# An antibody Fv on the helices of a Trichomonas TPR protein

The surface we are looking at is mostly helical, with hydrophobic side chains lying among lysines, glutamines and other polar groups. It belongs to a TPR domain-containing protein from Trichomonas vaginalis, and an antibody Fv covers it with loops from both the heavy chain (HC) and the light chain (LC). Every structure and every effect on binding you will meet here comes from a prediction model, and none from the bench.

The target sequence: MLLSDNIELCEKAIQIGFSSSFTSLSSSLQYVLIRLLCKANRLIDALQCIKMLLHKRPQYAEVWFTLGLIYTFGAQYDEALHAFQKSILFKPNLIEAWANIGTIFELKPEKGDAMQLYKKAMDVTKAQVYFRQKLELLESSIESKPVFVELNDTDYFITPGKEQEIEYLKKVPVIPQNLLTLI

The starting Fv: VH: QVQLPESGPRLVKPSETLSLTCSVSGESISSSRFSWTWIRQHPGKGLEWIGNIHYSGSTNYSPSLKTRLTISIDTSKNQFYLRLNSATAADTAVYYCARLPSEGSRDNILVYENVVWGQGTTVTVSS VL: DIVMTQSPLSLPVTPGEPASISCRSSQSLLKDDSTDYLDWYLQKPGQSPQLLIYLVKVRASGVPDRFSGSGSGTYFTLKISRVEAEDVGVYYCMQSVQYPYTFGQGTKVEIK

Here is the predicted structure of the unmutated complex.
């Protein structure tokens, strides 16, 4: 039941992302649609929606984070780093953004930037256990493969305050448009 | 630990050249992420940005000082320099060197975490 | 040149009380990358300036969380939630949007 509801909602999000109705939605609904497009692996459509939302709300930390993740899928780490840094500039306690910046730095042969970044992250986020463990692995010379993390704000489909927004999205009319001109 | 001690004559006569050295210790001056900056503070006054140099040799100068000002760098000595010609009493100040983010790194949090200022050196221009 | 104007220029405070310093720029510090290039420095008596807050709101390492920054465009604020004796000194805002970089006049914070 929940899986089929998620698939149907993802299909609706794709339709809305291609319509002029997207721009009339609240910023929180636009963010939900972007996340649904990402879950549906519609990354080009998600980028178009992100561009529109960031034009309207340039300091939206979670949208910058999502953009950073999309860049990591294409191994565009300079662009990803920029997006994740914007995310923590606007929301300094976003632990996942610090973690992903650290992951990008760990991909370099020199680990000094990663270690300095994790020390700063401990100071800012108070997530001492996670970042201390990362520092200890780097200091021990134990080889590990760092991974990118997703934002844990997730259950828009289950969260009580988000259920009403999801139901609203199912009712938004689909209007044909030419949003796919970017690629 | 990175340090930026300033050195040079503490007394300069009017019309002579004010010359200062910033010695960078603890890390290399050859970094694309930073600009090497001179800043001064007149007695009892605020801070004034003078100019900077990138390790590539590219410079930017305050327009008010540009005609008298030369900033240079010697990467082999890990030093950069201030030269201000035709000194006047108005040039009496505390002079600081600083490692600040370069233009391409101004949005990089890690680069900001590595901003460093020298202790400052007082230069008096007096006969 | 971008003119940076601080207010107040002198700020006597009682320990334990909040303090607020404003900085206004003659041009927007917001660039097309959606970042405001505004930093705050503290110069304690007899010391060189130290970076307190960069890019409007990010505290430098070692800076206590009683310091916070806010603002965008042409108007920015530094707040100290509870002033301590070690917070005395002169506070400067600085823009790094364009050359020449420029500082505010400074705000002298001192204990009443």
């Amino acid at each position: 039941m929940l899986l089929s509801d998620n698939i149907e909602l993802c299909e609706k999000a794709i339709q809305i992302g291609f319509s002029s109705s997207f721009t009339s939605l609240s910023s929180s609904l636009q963010y939900v649609l972007i996340r649904l497009l990402c879950k549906a692996n519609r990354l080009i459509d998600a980028l178009q929606c992100i561009k529109m939302l960031l034009h309207k709300r340039p300091q939206y930390a979670e949208v910058w984070f999502t953009l950073g993740l999309i860049y990591t899928f294409g191994a565009q780490y300079d662009e990803a780093l920029h997006a994740f840094q914007k995310s923590i500039l606007f929301k300094p306690n976003l632990i996942e953004a610090w973690a992903n910046i650290g992951t990008i730095f760990e991909l370099k042969p020199e680990k000094g930037d990663a270690m300095q970044l994790y020390k700063k992250a401990m100071d800012v986020t108070k997530a001492q256990v996670y970042f201390r463990q990362k520092l200890e692995l780097l200091e021990s010379s134990i080889e590990s493969k760092p991974v990118f993390v997703e934002l844990n704000d997730t259950d828009y489909f289950i969260t009580p305050g988000k259920e009403q927004e999801i139901e609203y999205l199912k009712k938004v009319p689909v209007i044909p448009q030419n949003l796919l001109t970017l690629i | 630990q990175v340090q930026l001690p300033e050195s040079g004559p503490r007394l300069v006569k009017p019309s002579e050249t004010l010359s200062l050295t910033c010695s960078v210790s603890g890390e290399s001056i050859s970094s694309s992420r930073f600009s090497w900056t001179w800043i001064r503070q007149h007695p009892g006054k605020g801070l004034e940005w003078i100019g900077n140099i990138h390790y590539s040799g590219s410079t930017n100068y305050s327009p008010s000082l540009k005609t008298r000002l030369t900033i240079s760098i010697d990467t082999s000595k890990n030093q950069f320099y201030l030269r201000l010609n035709s000194a006047t009493a108005a040039d009496t100040a505390v002079y600081y060197c600083a490692r600040l983010p370069s233009e391409g790194s101004r949005d990089n949090i890690l680069v900001y975490e590595n901003v460093v200022w020298g202790q400052g050196t007082t230069v008096t221009v007096s006969s | 040149d971008i003119v940076m104007t601080q207010s107040p220029l002198s700020l006597p405070v009682t320990p334990g009380e909040p303090a607020s310093i404003s900085c206004r720029s003659s041009q927007s510090l917001l660039k097309d990358d959606s970042t405001d290039y505004l930093d705050w420095y503290l110069q304690k008596p007899g010391q060189s300036p130290q970076l307190l807050i960069y890019l409007v709101k990010v505290r430098a390492s070692g800076v206590p969380d009683r310091f916070s920054g806010s603002g965008s465009g042409t108007y920015f604020t530094l707040k100290i939630s509870r002033v301590e004796a070690e917070d005395v000194g002169v506070y400067y805002c600085m823009q790094s949007v364009q050359y020449p970089y420029t500082f505010g006049q400074g705000t002298k914070v001192e204990i009443k």

Numbering is sequential along each chain. Antibody residues always carry HC or LC, and residues without a prefix are the target's. We compare each mutant with the reference, the best design so far, beginning with the starting Fv.

## CDR-H3 and the surrounding polar contacts

We begin with HC R33L, HC E113D and LC L55N, a mutant that ranks lower than the reference. In the reference, HC Arg33 in CDR-H1 forms a salt bridge with the target's Asp113, HC Glu113 in CDR-H3 forms one with Lys120, and LC Leu55 in CDR-L2 rests against Leu89. The mutant has no reliable pose, so we cannot read its contacts. Losing a charge, shortening an acid and making a hydrophobic contact polar could each contribute.

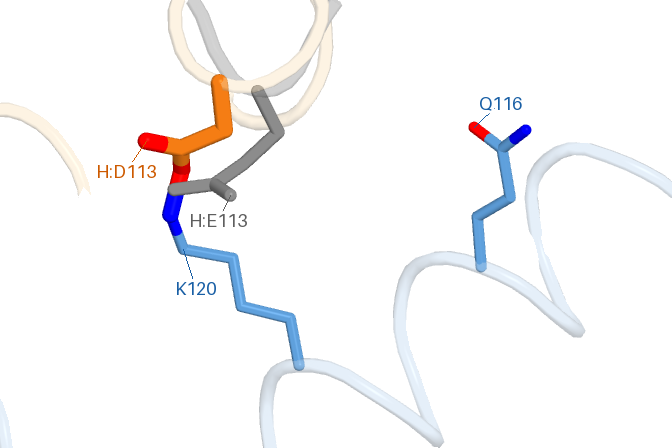
HC E113D near the target's Gln116 and Lys120, with the old side chain gray, the new one orange and target residues blue, as in all the close-ups. Each close-up shows one of several predicted models, with close polar atoms joined by dashes; only those that persist from model to model count as bonds in the text.

Now take HC D107E, HC N108F and LC Y54S. Together they are predicted to impair binding. HC Asp107 hydrogen-bonds to His82 in the reference, while HC Asn108 only grazes Gln85 and the framework residue LC Tyr54 only grazes Lys120. The mutant's placement is uncertain. A longer acid may miss the histidine, or the phenyl ring may crowd CDR-H3, but we cannot separate these effects from the loss of the tyrosine.

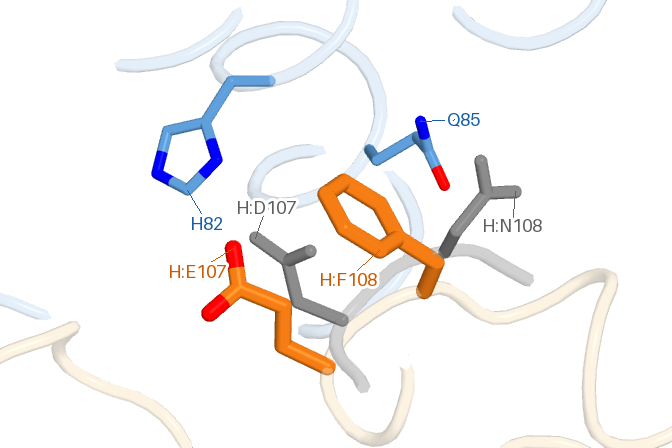
HC D107E and HC N108F, with the target's His82 and Gln85.

With HC I109V, LC D33S and LC S34N, we expect a weaker binder. HC Ile109 packs against Ile88 and makes a backbone hydrogen bond to Gln85. In CDR-L1, LC Asp33 holds Lys86 through a salt bridge and a backbone hydrogen bond, and LC Ser34 brushes Pro58, Trp64, Lys86 and Phe90. No dependable pose emerges for the mutant. Valine offers less hydrophobic surface and serine has no charge, so both loops plausibly lose grip.

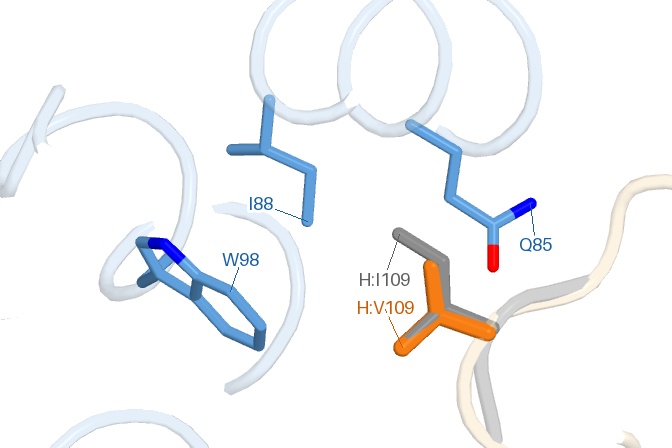
HC I109V laid onto the reference pose, with the target's Gln85, Ile88 and Trp98.

The combination of HC L110P, HC E113R and LC D33L ranks lower. HC Leu110 ordinarily lies against Phe105, Asp113 and Gln116, and the other two positions supply the acids for Lys120 and Lys86. The model cannot place this mutant with confidence, and the chemistry suggests several reasons. Proline constrains the loop backbone, arginine brings a positive charge toward Lys120, and leucine cannot form a salt bridge.

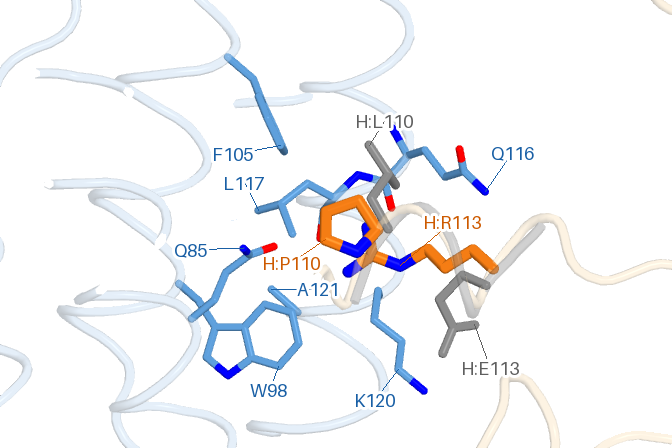
HC L110P and HC E113R laid onto the reference pose, with the target's Gln85, Trp98, Phe105, Gln116, Leu117, Lys120 and Ala121.

## The light chain's edge and the patch around Lys86

LC Y54P, on its own, is predicted to impair binding. The tyrosine makes only glancing contact with Lys120, so direct contacts hardly explain why the mutant lacks a credible pose. Proline in the framework just before CDR-L2 may distort the backbone that presents the loop.

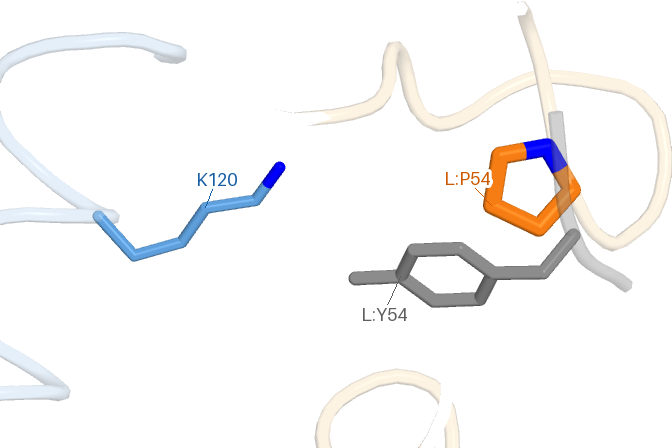
LC Y54P beside the target's Lys120.

Next come HC D107E, LC T35I and LC S61D, and the mutant is expected to be a weaker binder. In the reference, HC Asp107 bonds to His82, LC Thr35 hydrogen-bonds to Lys86 and packs against Leu89, and LC Ser61 lightly touches Lys120 and Asp123. Again the pose is unresolved. The added acid at LC 61 might repel Asp123, and HC D107E has now appeared in two lower-ranked mutants, but neither observation identifies a cause.

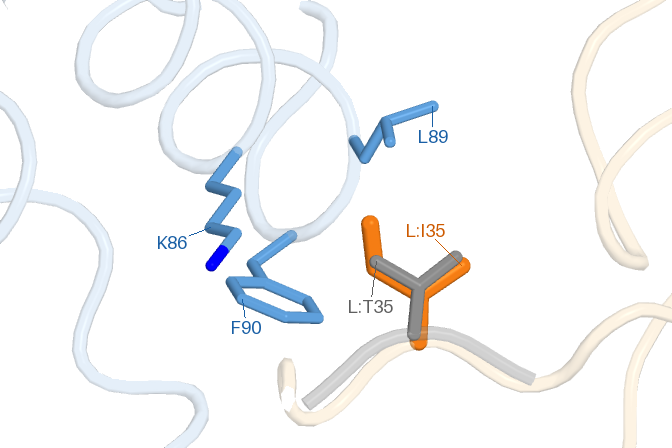
LC T35I, with the target's Lys86, Leu89 and Phe90.

HC R33K, HC N108L and LC S34V together are predicted to improve binding, and this mutant becomes the reference. HC Lys33 preserves the salt bridge to Asp113, although it sits near the like charge of Lys108. HC Leu108 makes a backbone hydrogen bond to Gln85, which the asparagine only skimmed. LC Val34 packs against Trp64, Lys86 and Phe90, a largely hydrophobic patch that should suit valine better than serine.

The neighbors adjust too. HC Arg106 gains a backbone hydrogen bond to Gln85, and HC Ile109 now packs against that glutamine. Meanwhile HC Asp107 gives up its bond to His82, and LC Asp33 loses both its salt bridge and its backbone bond to Lys86. The trade appears favorable, but no single substitution can take the credit.

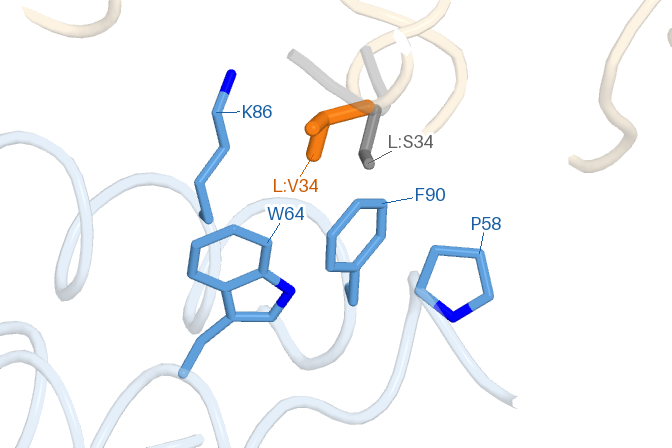
LC S34V, with the target's Pro58, Trp64, Lys86 and Phe90.

## The hydrophobic center and its borders

Consider HC I109N alone, which ranks far lower than the new reference. The isoleucine nestles against Gln85, Ile88 and Trp98, with a backbone hydrogen bond to Gln85, whereas the mutant finds no convincing pose. Asparagine is similar in size, so the likely trouble is a polar amide on a surface that favors hydrocarbon.

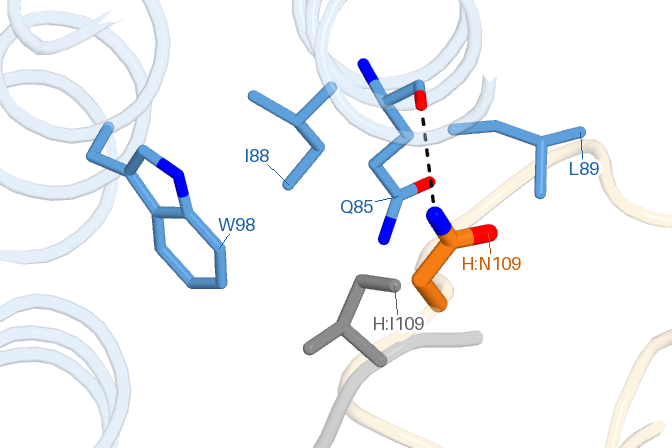
HC I109N, with the target's Gln85, Ile88, Leu89 and Trp98.

A much weaker binder is expected from HC L110V, LC T35N and LC R59S. In the reference, HC Leu110 reaches Phe105, Asp113, Gln116 and Leu117, LC Thr35 bonds to Lys86, and LC Arg59 makes a backbone hydrogen bond to Lys120. We have no trustworthy pose to compare. Valine may be too short to span the leucine's site, though either light-chain substitution could matter as well.

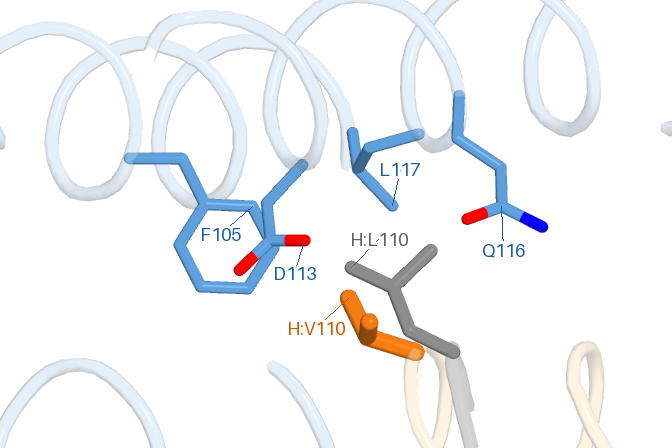
HC L110V, with the target's Phe105, Asp113, Gln116 and Leu117.

The single substitution HC N114L is predicted to impair binding severely. HC Asn114 hydrogen-bonds to Gln116, which a leucine side chain cannot do, and the mutant's position on the target becomes uncertain. This spot seems to need a polar partner, even though it lies in the same loop as the hydrophobic contacts.

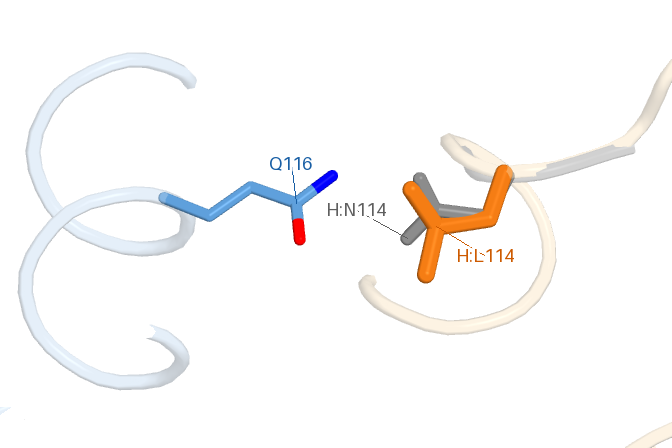
HC N114L laid onto the reference pose, with the target's Gln116.

We return to LC T35I, this time alone. It ranks far higher, and we carry it forward into the reference. The threonine's hydrogen bond to Lys86 gives way to isoleucine packing against Lys86 and Leu89. Lysine has a long hydrocarbon stem, and covering that stem along with the leucine may be worth more than an exposed hydrogen bond. The earlier mutant containing LC T35I had two other substitutions and lacked LC Val34, so either its companions or its background may have hidden the benefit.

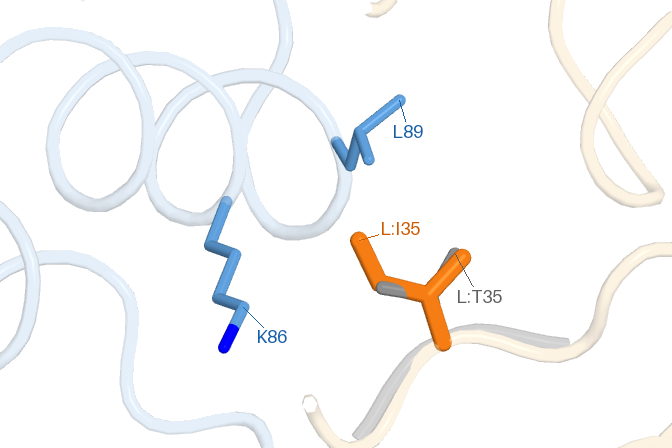
LC T35I, with the target's Lys86 and Leu89.

HC L108A, HC L110F and LC S61T yield a mutant expected to be a far weaker binder. In the current reference, HC Leu108 packs against His82 and keeps its backbone bond to Gln85, HC Leu110 fills its site by Phe105 and Leu117, and LC Ser61 just reaches Lys120. The mutant does not settle into a reliable pose. Alanine probably leaves His82 uncovered, while phenylalanine may be the wrong shape for the other leucine's site.

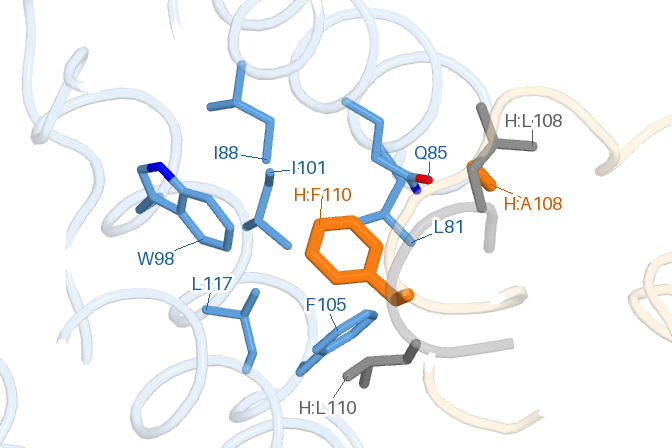
HC L110F and HC L108A, with the target's Leu81, Gln85, Ile88, Trp98, Ile101, Phe105 and Leu117.

## The light-chain loops and the CDR-H3 leucines

LC D33K by itself ranks far lower. By now the aspartate has no steady contact with the target, and the lysine merely brushes Pro58, so contacts do not account for the drop. Perhaps the acid helps shape CDR-L1, or a positive charge is unwelcome in the neighborhood of Lys86.

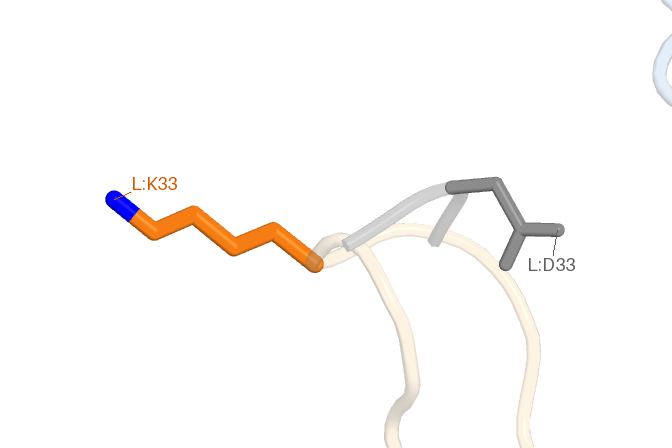
LC D33K with the reference laid onto the mutant's pose, where no target residue is close enough to be drawn.

For HC L108K, HC L110M and LC D33F, the prediction is sharply impaired binding. The substitutions replace the leucine on His82, the leucine by Phe105 and Leu117, and the aspartate that lacks a steady partner. No pose is well supported. Lysine adds charge at a packing site, and methionine lacks leucine's branching. Notice that every mutant altering HC Leu110 or LC Asp33 has ranked lower, although HC Leu110 has never been changed alone.

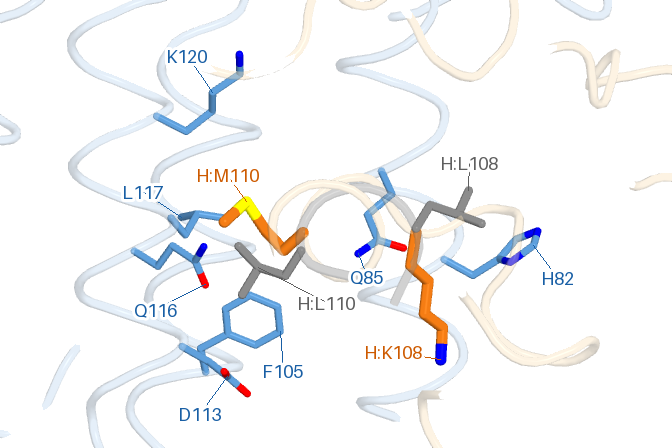
HC L110M and HC L108K, with the target's His82, Gln85, Phe105, Asp113, Gln116, Leu117 and Lys120.

LC A60V, in CDR-L2, is predicted to improve binding and joins the reference. Alanine and valine alike make only faint contact with Lys120. The new interaction lies elsewhere, a backbone hydrogen bond from HC Arg106 to His82. A small shift in how the Fv sits could connect the two, but the local contacts do not explain the gain.

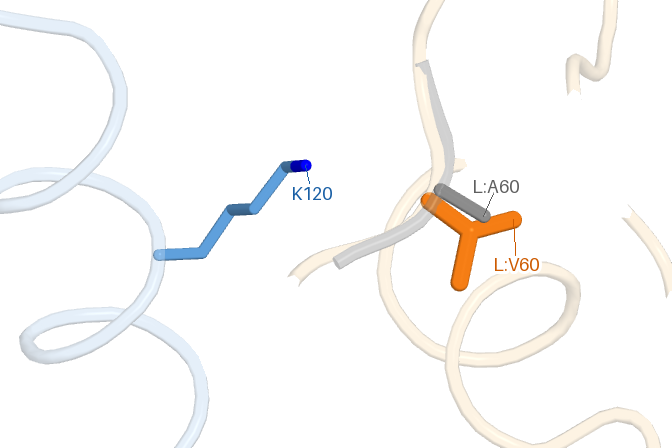
LC A60V beside the target's Lys120.

## What this surface asks of a binder

The best design overall carries HC R33K, HC N108L, LC S34V, LC T35I and LC A60V. It ranks far higher than the starting Fv, and its predicted interface is confident, though real binding remains untested.

Its sequence: VH: QVQLPESGPRLVKPSETLSLTCSVSGESISSSKFSWTWIRQHPGKGLEWIGNIHYSGSTNYSPSLKTRLTISIDTSKNQFYLRLNSATAADTAVYYCARLPSEGSRDLILVYENVVWGQGTTVTVSS VL: DIVMTQSPLSLPVTPGEPASISCRSSQSLLKDDVIDYLDWYLQKPGQSPQLLIYLVKVRVSGVPDRFSGSGSGTYFTLKISRVEAEDVGVYYCMQSVQYPYTFGQGTKVEIK

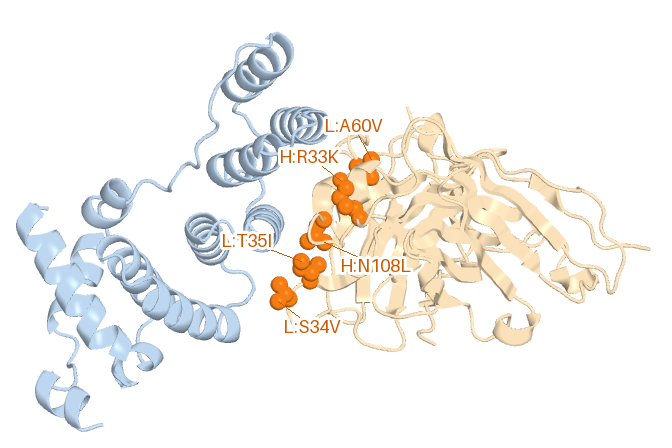
The whole final complex, with the target pale blue, the binder pale orange and the side chains that differ from the start as orange spheres.

The predictions favor branched hydrophobic side chains in two places. In CDR-H3, HC Leu108 covers His82, HC Ile109 meets Ile88 and Trp98, and HC Leu110 meets Phe105 and Leu117, while backbone hydrogen bonds fasten the loop to His82 and Gln85. On the light chain, LC Val34, LC Ile35 and LC Leu55 share the patch formed by Trp64, Lys86, Leu89 and Phe90. Single substitutions support isoleucine most directly at HC 109 and LC 35.

Around these patches, the favored design keeps matched polar partners: a base at HC 33 for the target's Asp113, glutamate at HC 113 for Lys120, and asparagine at HC 114 for Gln116. It also has valine at LC 60, for reasons that remain unclear. The predictions argue against a polar side chain at HC 109, a hydrophobic one at HC 114, proline at LC 54 and lysine in place of LC Asp33, and more tentatively against reshaping either CDR-H3 leucine.